The target is a bacterial SnoaL-like domain-containing protein.

Target sequence: MPGLRHGRERAIVNDYQHISNLIGRYGQIVDEWPRQPDAYADLFTDDAEFTDNGVTIRSRAKLHRLMSLAEEHTRDQPMLAGTRHLMLNPVIEVDGAKGNGSVDLLVIELSADHGWRIRGSGRYHDQYARDVDGTWRFRSRRLQWFKDGGPDPRSPGLGDAYAAVFQSVMNESELQ

Starting minibinder sequence: SVTMPIEVLSRDEERGRAEVEVELEFVDEDDTEIVIMTLSVPLADVEADEDTLYRAVFPEILV

In silico complex, binder last:
Amino acid sequence: MPGLRHGRERAIVNDYQHISNLIGRYGQIVDEWPRQPDAYADLFTDDAEFTDNGVTIRSRAKLHRLMSLAEEHTRDQPMLAGTRHLMLNPVIEVDGAKGNGSVDLLVIELSADHGWRIRGSGRYHDQYARDVDGTWRFRSRRLQWFKDGGPDPRSPGLGDAYAAVFQSVMNESELQ
Amino acid sequence: SVTMPIEVLSRDEERGRAEVEVELEFVDEDDTEIVIMTLSVPLADVEADEDTLYRAVFPEILV
């Protein structure tokens, strides 16, 4: 009976689903209380890199140690620390045992006064790999923060550039 | 093991935030790697105690 599908086509579809689940698991695990060092580290390949603000933490082992330190210092803090990393708008490309993607980030934070508030937004730039055990993992994840509708305080040059252009227009009008 | 000294760089009282520099020191038997990060944390946590500051920093690292 002919009933076999094209193997490569079926594998590609399954790979997208696995990477989509990897991205979703990241969002759930990174905020989990109590902190989950083993589950967090298992999202990454042995040689993975995580970059935030141009700063890179290298290897699964170091990511594991970082989350372990966080677990140690927060284990007596109940699930009242309200921060959620929402994984939004994933765009995924797969090429064999490798993939790349981008994922929008919205960070929300529970405020005592105002409920859930938007803390920030950004975009992950990801590389994925199917590891030797067949599991898709992050080979690298680089977070790019977006500005809060104004100049980034830690990058005043952009805000200065906008101000300079605006001031030039205003000065020309006033002097004429 | 890992250690994490923290230095306060600036305070923004209007926003109730502070900038801190965190030094993550990954020390193995024959290897040391140092990662330096600048983070924004609540000002009230900086002015509280050291344990409160540590607990405020981890959500900003684990992004």

Nothing here was measured: the structures and the effects on binding are all a model's predictions.

## Variant 1: E33H

E33H made predicted binding much weaker, and the starting design remained the parent. The glutamate, on a binder strand, had formed salt bridges with target R58 and K62. With histidine, the model could not place the binder reliably, plausibly because a mostly uncharged ring cannot replace that attraction.

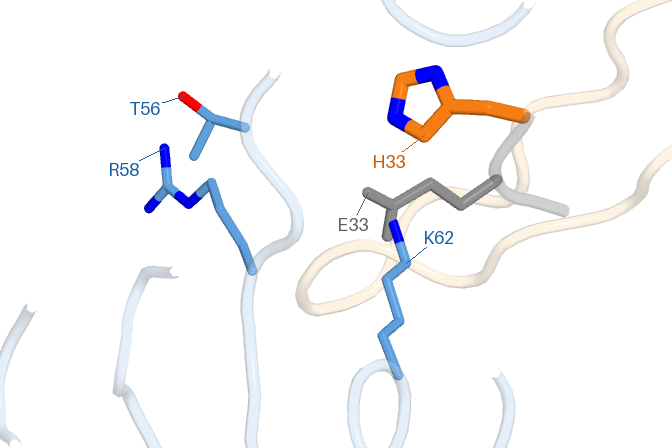
E33H near target T56, R58 and K62, with the old side chain gray, the new one orange and target residues blue. In every panel, a dashed line is a polar contact in that particular model; the text counts only contacts that most of the models share.

## Variant 2: F58L

F58L was predicted to be neutral and was not kept. From a binder helix, phenylalanine had rested against target L69, A70 and H73. Leucine retained L69 and A70, while binder R55 gained a hydrogen bond to the target H73 backbone and binder L62 met target Y40. Those gains may have offset the missing ring.

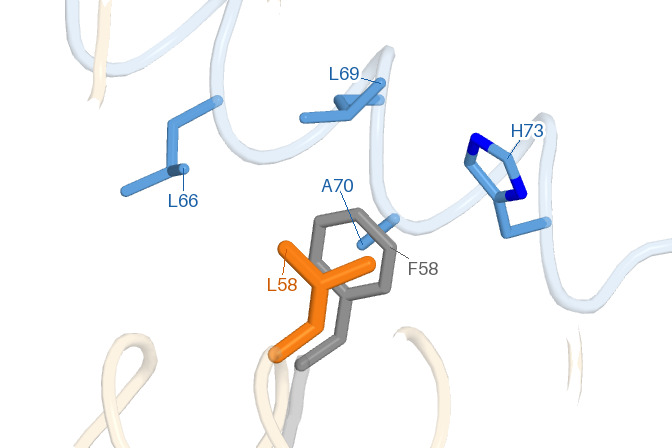
F58L beside target L66, L69, A70 and H73.

## Variant 3: E33N

With E33N, the design was far less likely to bind, by the model, and the parent stood. Asparagine can form hydrogen bonds but lacks the charge that had paired with target R58 and K62. As with histidine, no dependable binding arrangement emerged, suggesting that polarity alone was insufficient here.

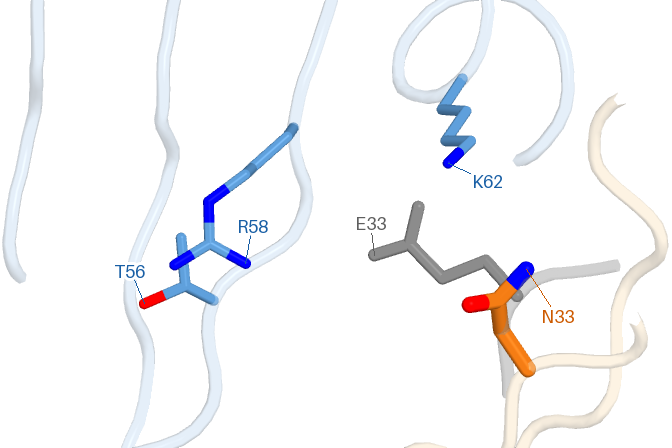
E33N with target T56, R58 and K62.

## Variant 4: Y54K

Predicted binding was about unchanged by Y54K, which was not adopted. This helix tyrosine had only grazed target H73. Lysine, whose long hydrocarbon stem can lie along a ring, made fuller contact, but binder V35 lost its contact with target V55.

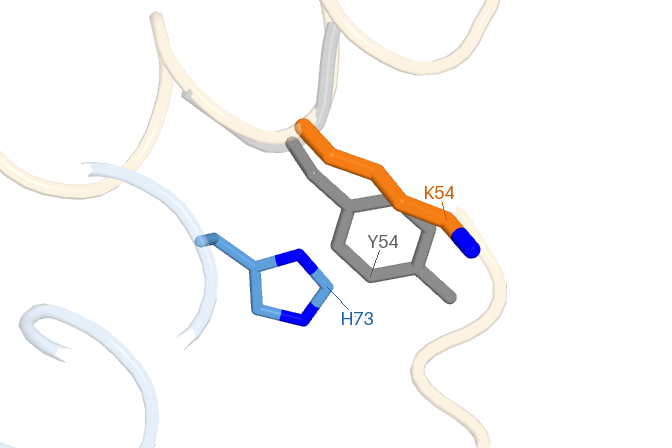
Y54K next to target H73.

## Variant 5: P59N

P59N was predicted to be beneficial, and this variant became the parent. Proline, late in the binder helix, had made only marginal contact with target R35. With asparagine, a backbone hydrogen bond linked the position to target R119, although the binder lost its E60 salt bridge to that arginine and its V35 contact with target V55. Removing proline's ring may have let the backbone settle more favorably.

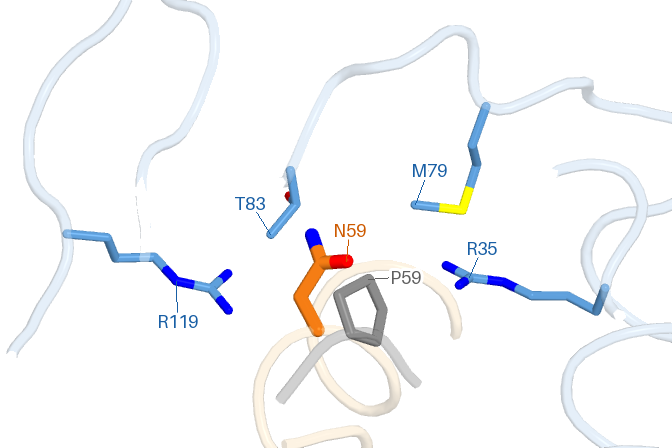
P59N among target R35, M79, T83 and R119.

## Variant 6: L62A

The L62A variant was expected to be a weaker binder and was dropped. Leucine, in the binder's C-terminal loop, had nestled against target L66 and M67, with a backbone hydrogen bond to H85. Alanine touched target Y40 and L66, and the backbone bond went to Y40 instead. The binder shifted and lost its D28 salt bridge to target R65. A methyl group probably filled this hydrophobic space too poorly.

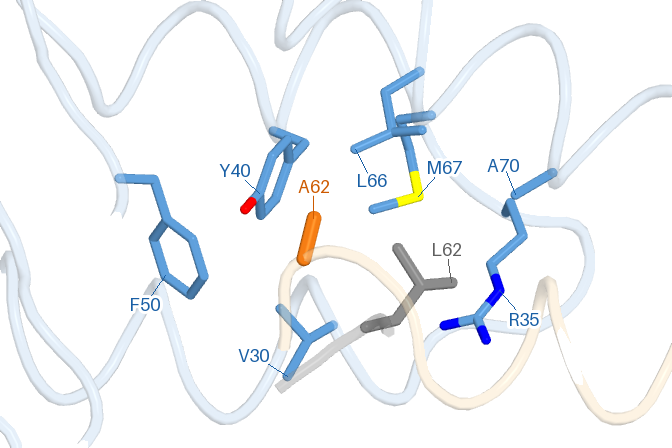
L62A amid target V30, R35, Y40, F50, L66, M67 and A70.

## Variant 7: T3V

T3V was predicted to be harmless but was not carried forward. Threonine, on the binder's first strand, had just brushed target L69, and valine made no lasting contact, which fits a peripheral position. Binder E60 regained its salt bridge with target R119 without evident benefit.

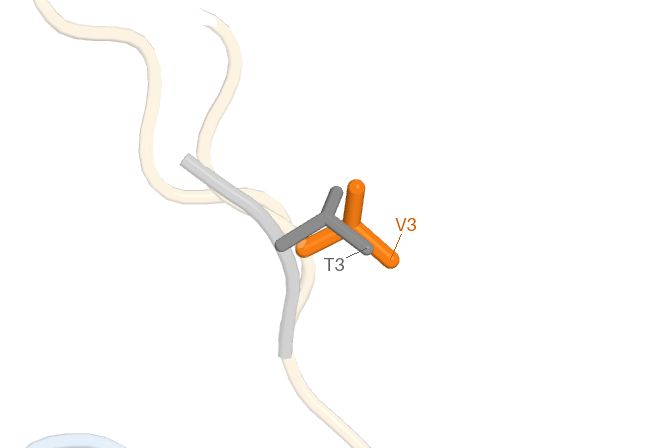
T3V, with no target residue close enough to be drawn.

## Variant 8: F26Y and V63Y

Together, F26Y and V63Y weakened predicted binding, and neither was kept. On its strand, binder Y26 retained the phenylalanine's contacts with target K62 and R65 and added L69. The terminal valine had sat against target F50, D52, L143 and W145. Of these, tyrosine kept only W145, reaching target H85 and V107 and hydrogen bonding to R119, while the backbone bonds to target Y26 and Y124 survived.

The binder moved, and its V2 and D28 lost hold of target R65. The terminal ring may have been too bulky, but the mutations were not tested separately.

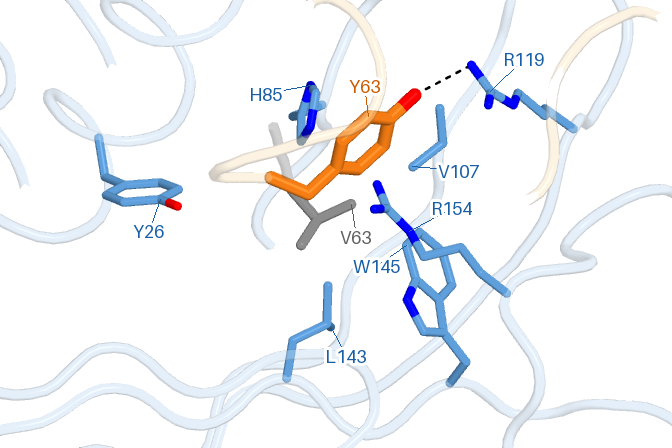
V63Y among target Y26, H85, V107, R119, L143, W145 and R154.

## Variant 9: R55A and L62P

Combining R55A with L62P was predicted to be deleterious, so the parent stayed. In the helix, arginine had skimmed target Q77 and M79, whereas alanine sat against Q77. Proline exchanged leucine's contacts with target L66, M67 and H85 for one with D52. The binder shifted, drawing its V63 away from target L143 and W145. Proline may have distorted the loop, though R55A could share the blame.

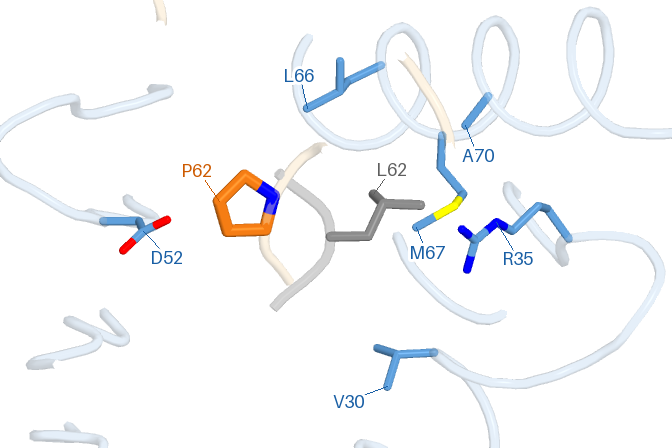
L62P near target V30, R35, D52, L66, M67 and A70.

## Variant 10: T3S

By the model, T3S left the design about as likely to bind, and it was not retained. Serine, like threonine, only brushed target L69. As the valine variant had suggested, this side chain seemed to contribute little.

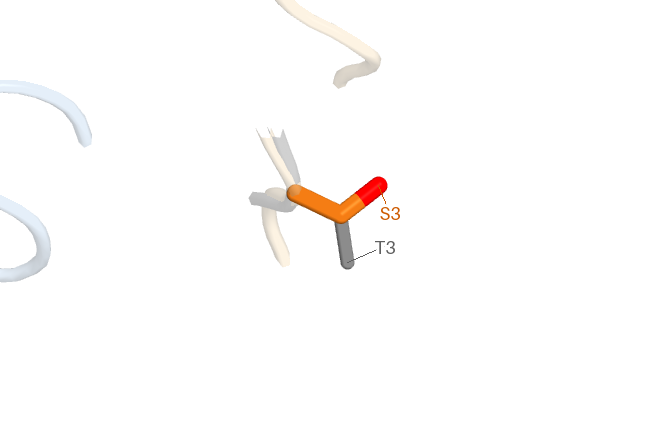
T3S, with no target residue near enough to show.

## Variant 11: D51Y

D51Y was predicted to be harmful and was discarded. The helix aspartate had scarcely reached target Q77, while tyrosine lay against it. Binder R15 gained a salt bridge with target D152, and binder V2 lost contact with target R65. These mixed changes do not clearly explain the result.

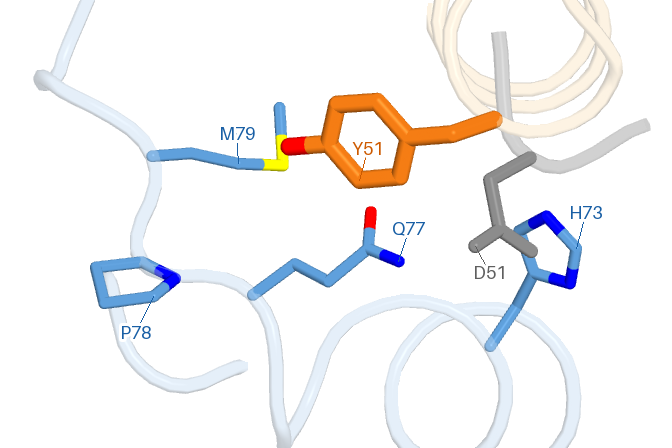
D51Y beside target H73, Q77, P78 and M79.

## Variant 12: T52S and L62F

The variant carrying T52S and L62F was expected to be a stronger binder and became the parent, with P59N retained. Helix position 52 had no persistent target contact before or after. Binder F62 preserved leucine's contacts with target L66, M67 and H85 and added Y40, and binder E60 again paired with target R119. Better filling of the hydrophobic space is a reasonable inference, although neither mutation was tested alone.

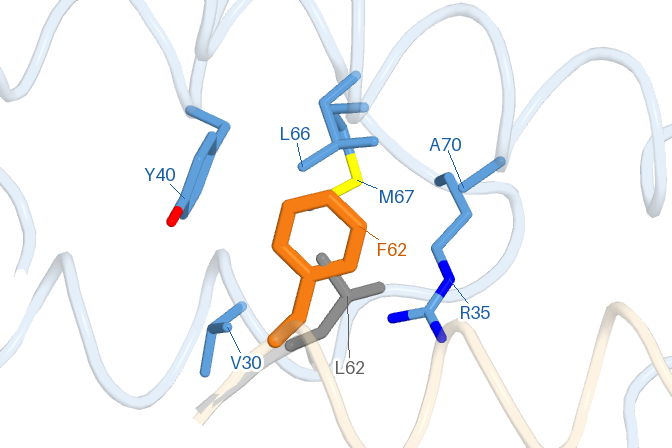
L62F amid target V30, R35, Y40, L66, M67 and A70.

## Variant 13: Y54K

On this parent, Y54K made predicted binding weaker and was rejected. Here tyrosine had rested against target H73 and lysine only grazed it, the reverse of variant 4. A new contact between binder R55 and target Q77 apparently did not compensate. The same mutation may have cost more now because the ring had become better engaged.

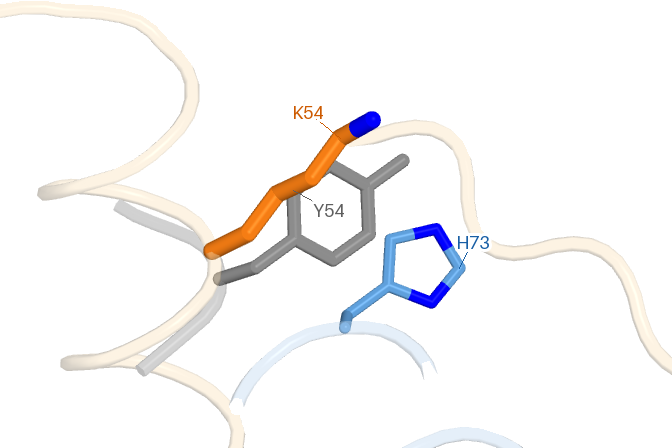
Y54K alongside target H73.

## Variant 14: V2K

V2K was predicted to be strongly deleterious and was not kept. Valine, on the first strand, had lain against target R65 and L69. Lysine met target H73 instead, and the binder was displaced. A positive charge probably sat poorly beside the target arginine, where a compact nonpolar group had fitted.

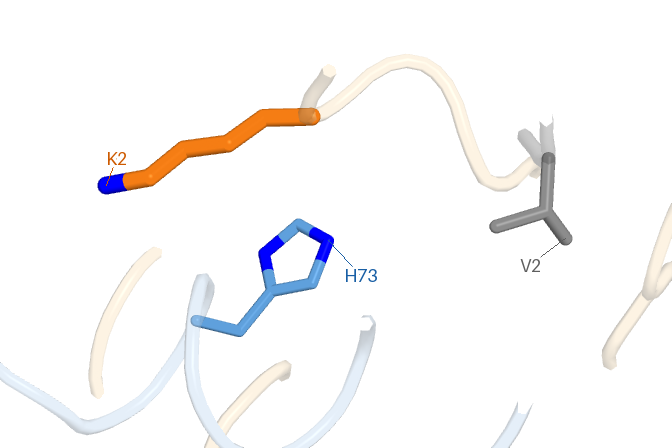
V2K near target H73, with the old binder laid onto the new pose.

## Variant 15: L24F

Predicted binding was much weaker with L24F, so leucine stayed. Both side chains reached from their strand to target L66, and the binder even gained contacts elsewhere, including its M37 with target I57. The contacts do not explain the loss, though a larger, rigid ring might have strained local packing.

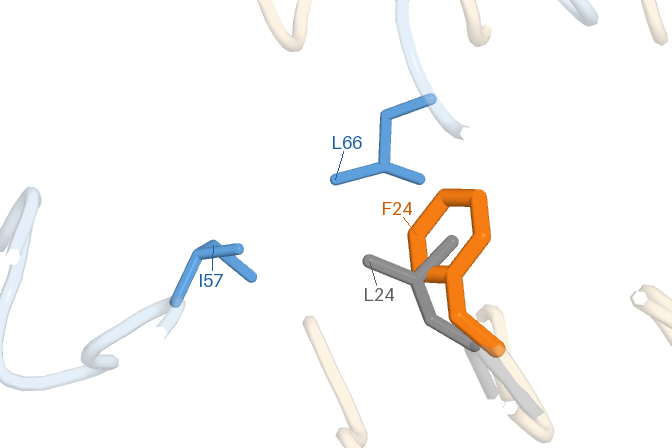
L24F beside target I57 and L66.

## Variant 16: R55F

R55F was predicted to be neutral, leaving the parent in place. The helix arginine had touched target L80, whereas phenylalanine lay against target W33 and T74. Meanwhile binder I61 left target L66, and binder F62 lost its backbone hydrogen bond with target H85. Gains and losses may have balanced.

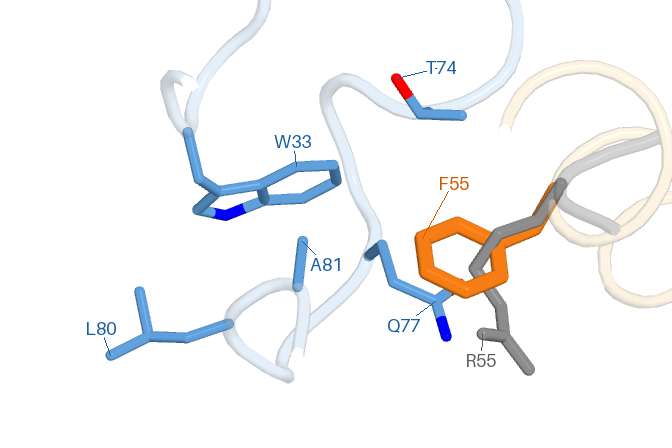
R55F among target W33, T74, Q77, L80 and A81.

## Variant 17: I61P

I61P made the design far less likely to bind, by the model, and was dropped. Isoleucine, in the terminal loop, had contacted target L66, but with proline the binder found no reliable placement. Because variant 16 had tolerated losing that contact, proline's restricted backbone and missing amide hydrogen seemed the likelier cause.

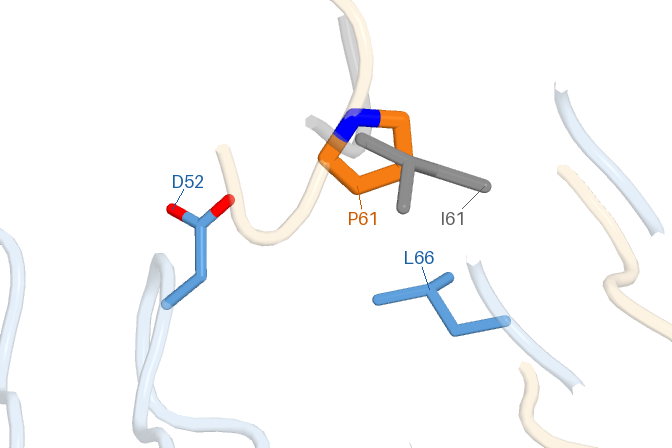
I61P near target D52 and L66.

## Variant 18: I36T and I61V

The pair I36T and I61V was predicted to be harmful, and both isoleucines were retained. Strand position 36 only skimmed target V55 with either residue, and binder V61 still touched target L66. Both mutations removed hydrophobic bulk, but the unchanged contacts neither explain the result nor single out a culprit.

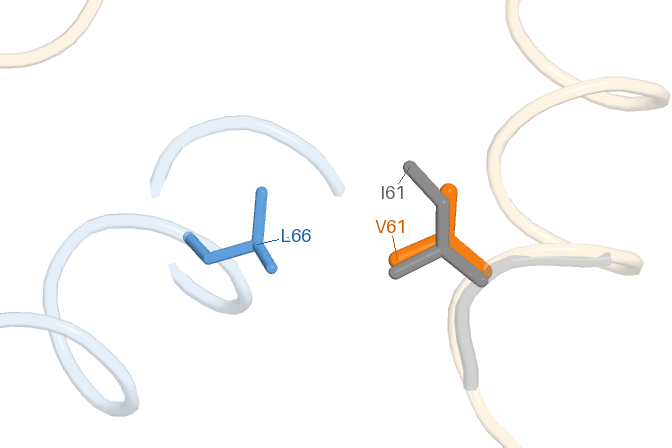
I61V next to target L66.

## Variant 19: E60Q

E60Q was predicted to be helpful and was kept. At the end of the helix, glutamate had formed a salt bridge with target R119, whereas the similarly sized but neutral glutamine only brushed target D52, R119 and W145. The binder shifted, bringing its F26, V35 and R55 against target I57, V55 and W33, respectively. It also gave up some packing, including its I61 against target L66. Releasing the salt bridge may have allowed a better overall fit.

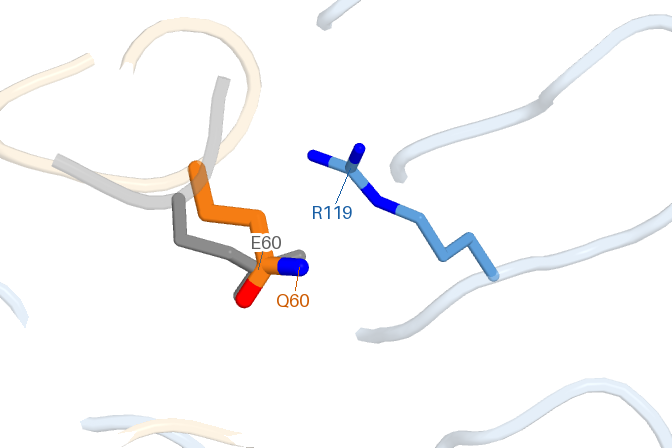
E60Q beside target R119.

## The final design

Variant 19 was the best overall. It carried T52S, P59N, E60Q and L62F, and was expected to be a much stronger binder than the starting design.

Final sequence: SVTMPIEVLSRDEERGRAEVEVELEFVDEDDTEIVIMTLSVPLADVEADEDSLYRAVFNQIFV

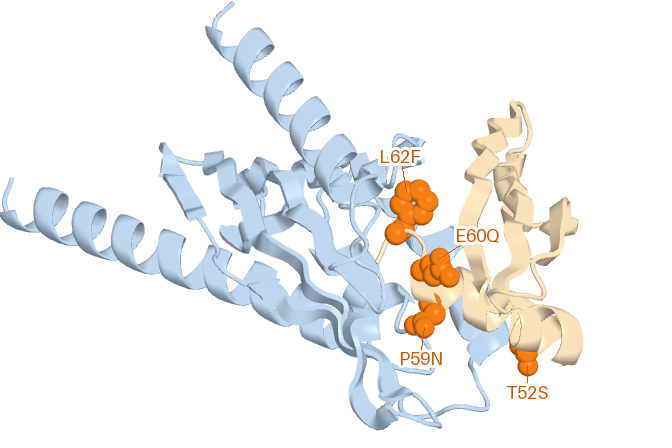
The final complex, with the target pale blue, the binder pale orange and side chains that differ from the start as orange spheres.

## What this target wants from a binder

Along the binder's strands, the predictions favor an acidic residue at 33 facing target K62, a compact nonpolar one at 2 against target R65 and L69, and leucine at 24 against target L66. Binder F26, V35 and M37 extended this packing over target V55 and I57, and binder D28 paired with target R65, though none was mutated alone.

In the helix, they favor tyrosine at 54 against target H73, a hydrophobic residue at 58 against target L69 and A70, asparagine over proline at 59, and glutamine over glutamate at 60. In the final model, binder N59 touched target W33 and hydrogen bonded with T83 and R119.

In the terminal loop, they favor a large hydrophobic residue at 62, where phenylalanine ended up among target F50, D52, V55, I57 and L66. They tentatively favor valine at 63, held by backbone hydrogen bonds to target Y26 and Y124.

Binder position 3 tolerated small substitutions, and 55 accepted an aromatic ring. The predictions argue against removing the charge at 33, shrinking 62, or introducing lysine at 2, phenylalanine at 24, tyrosine at 51 or proline at 61.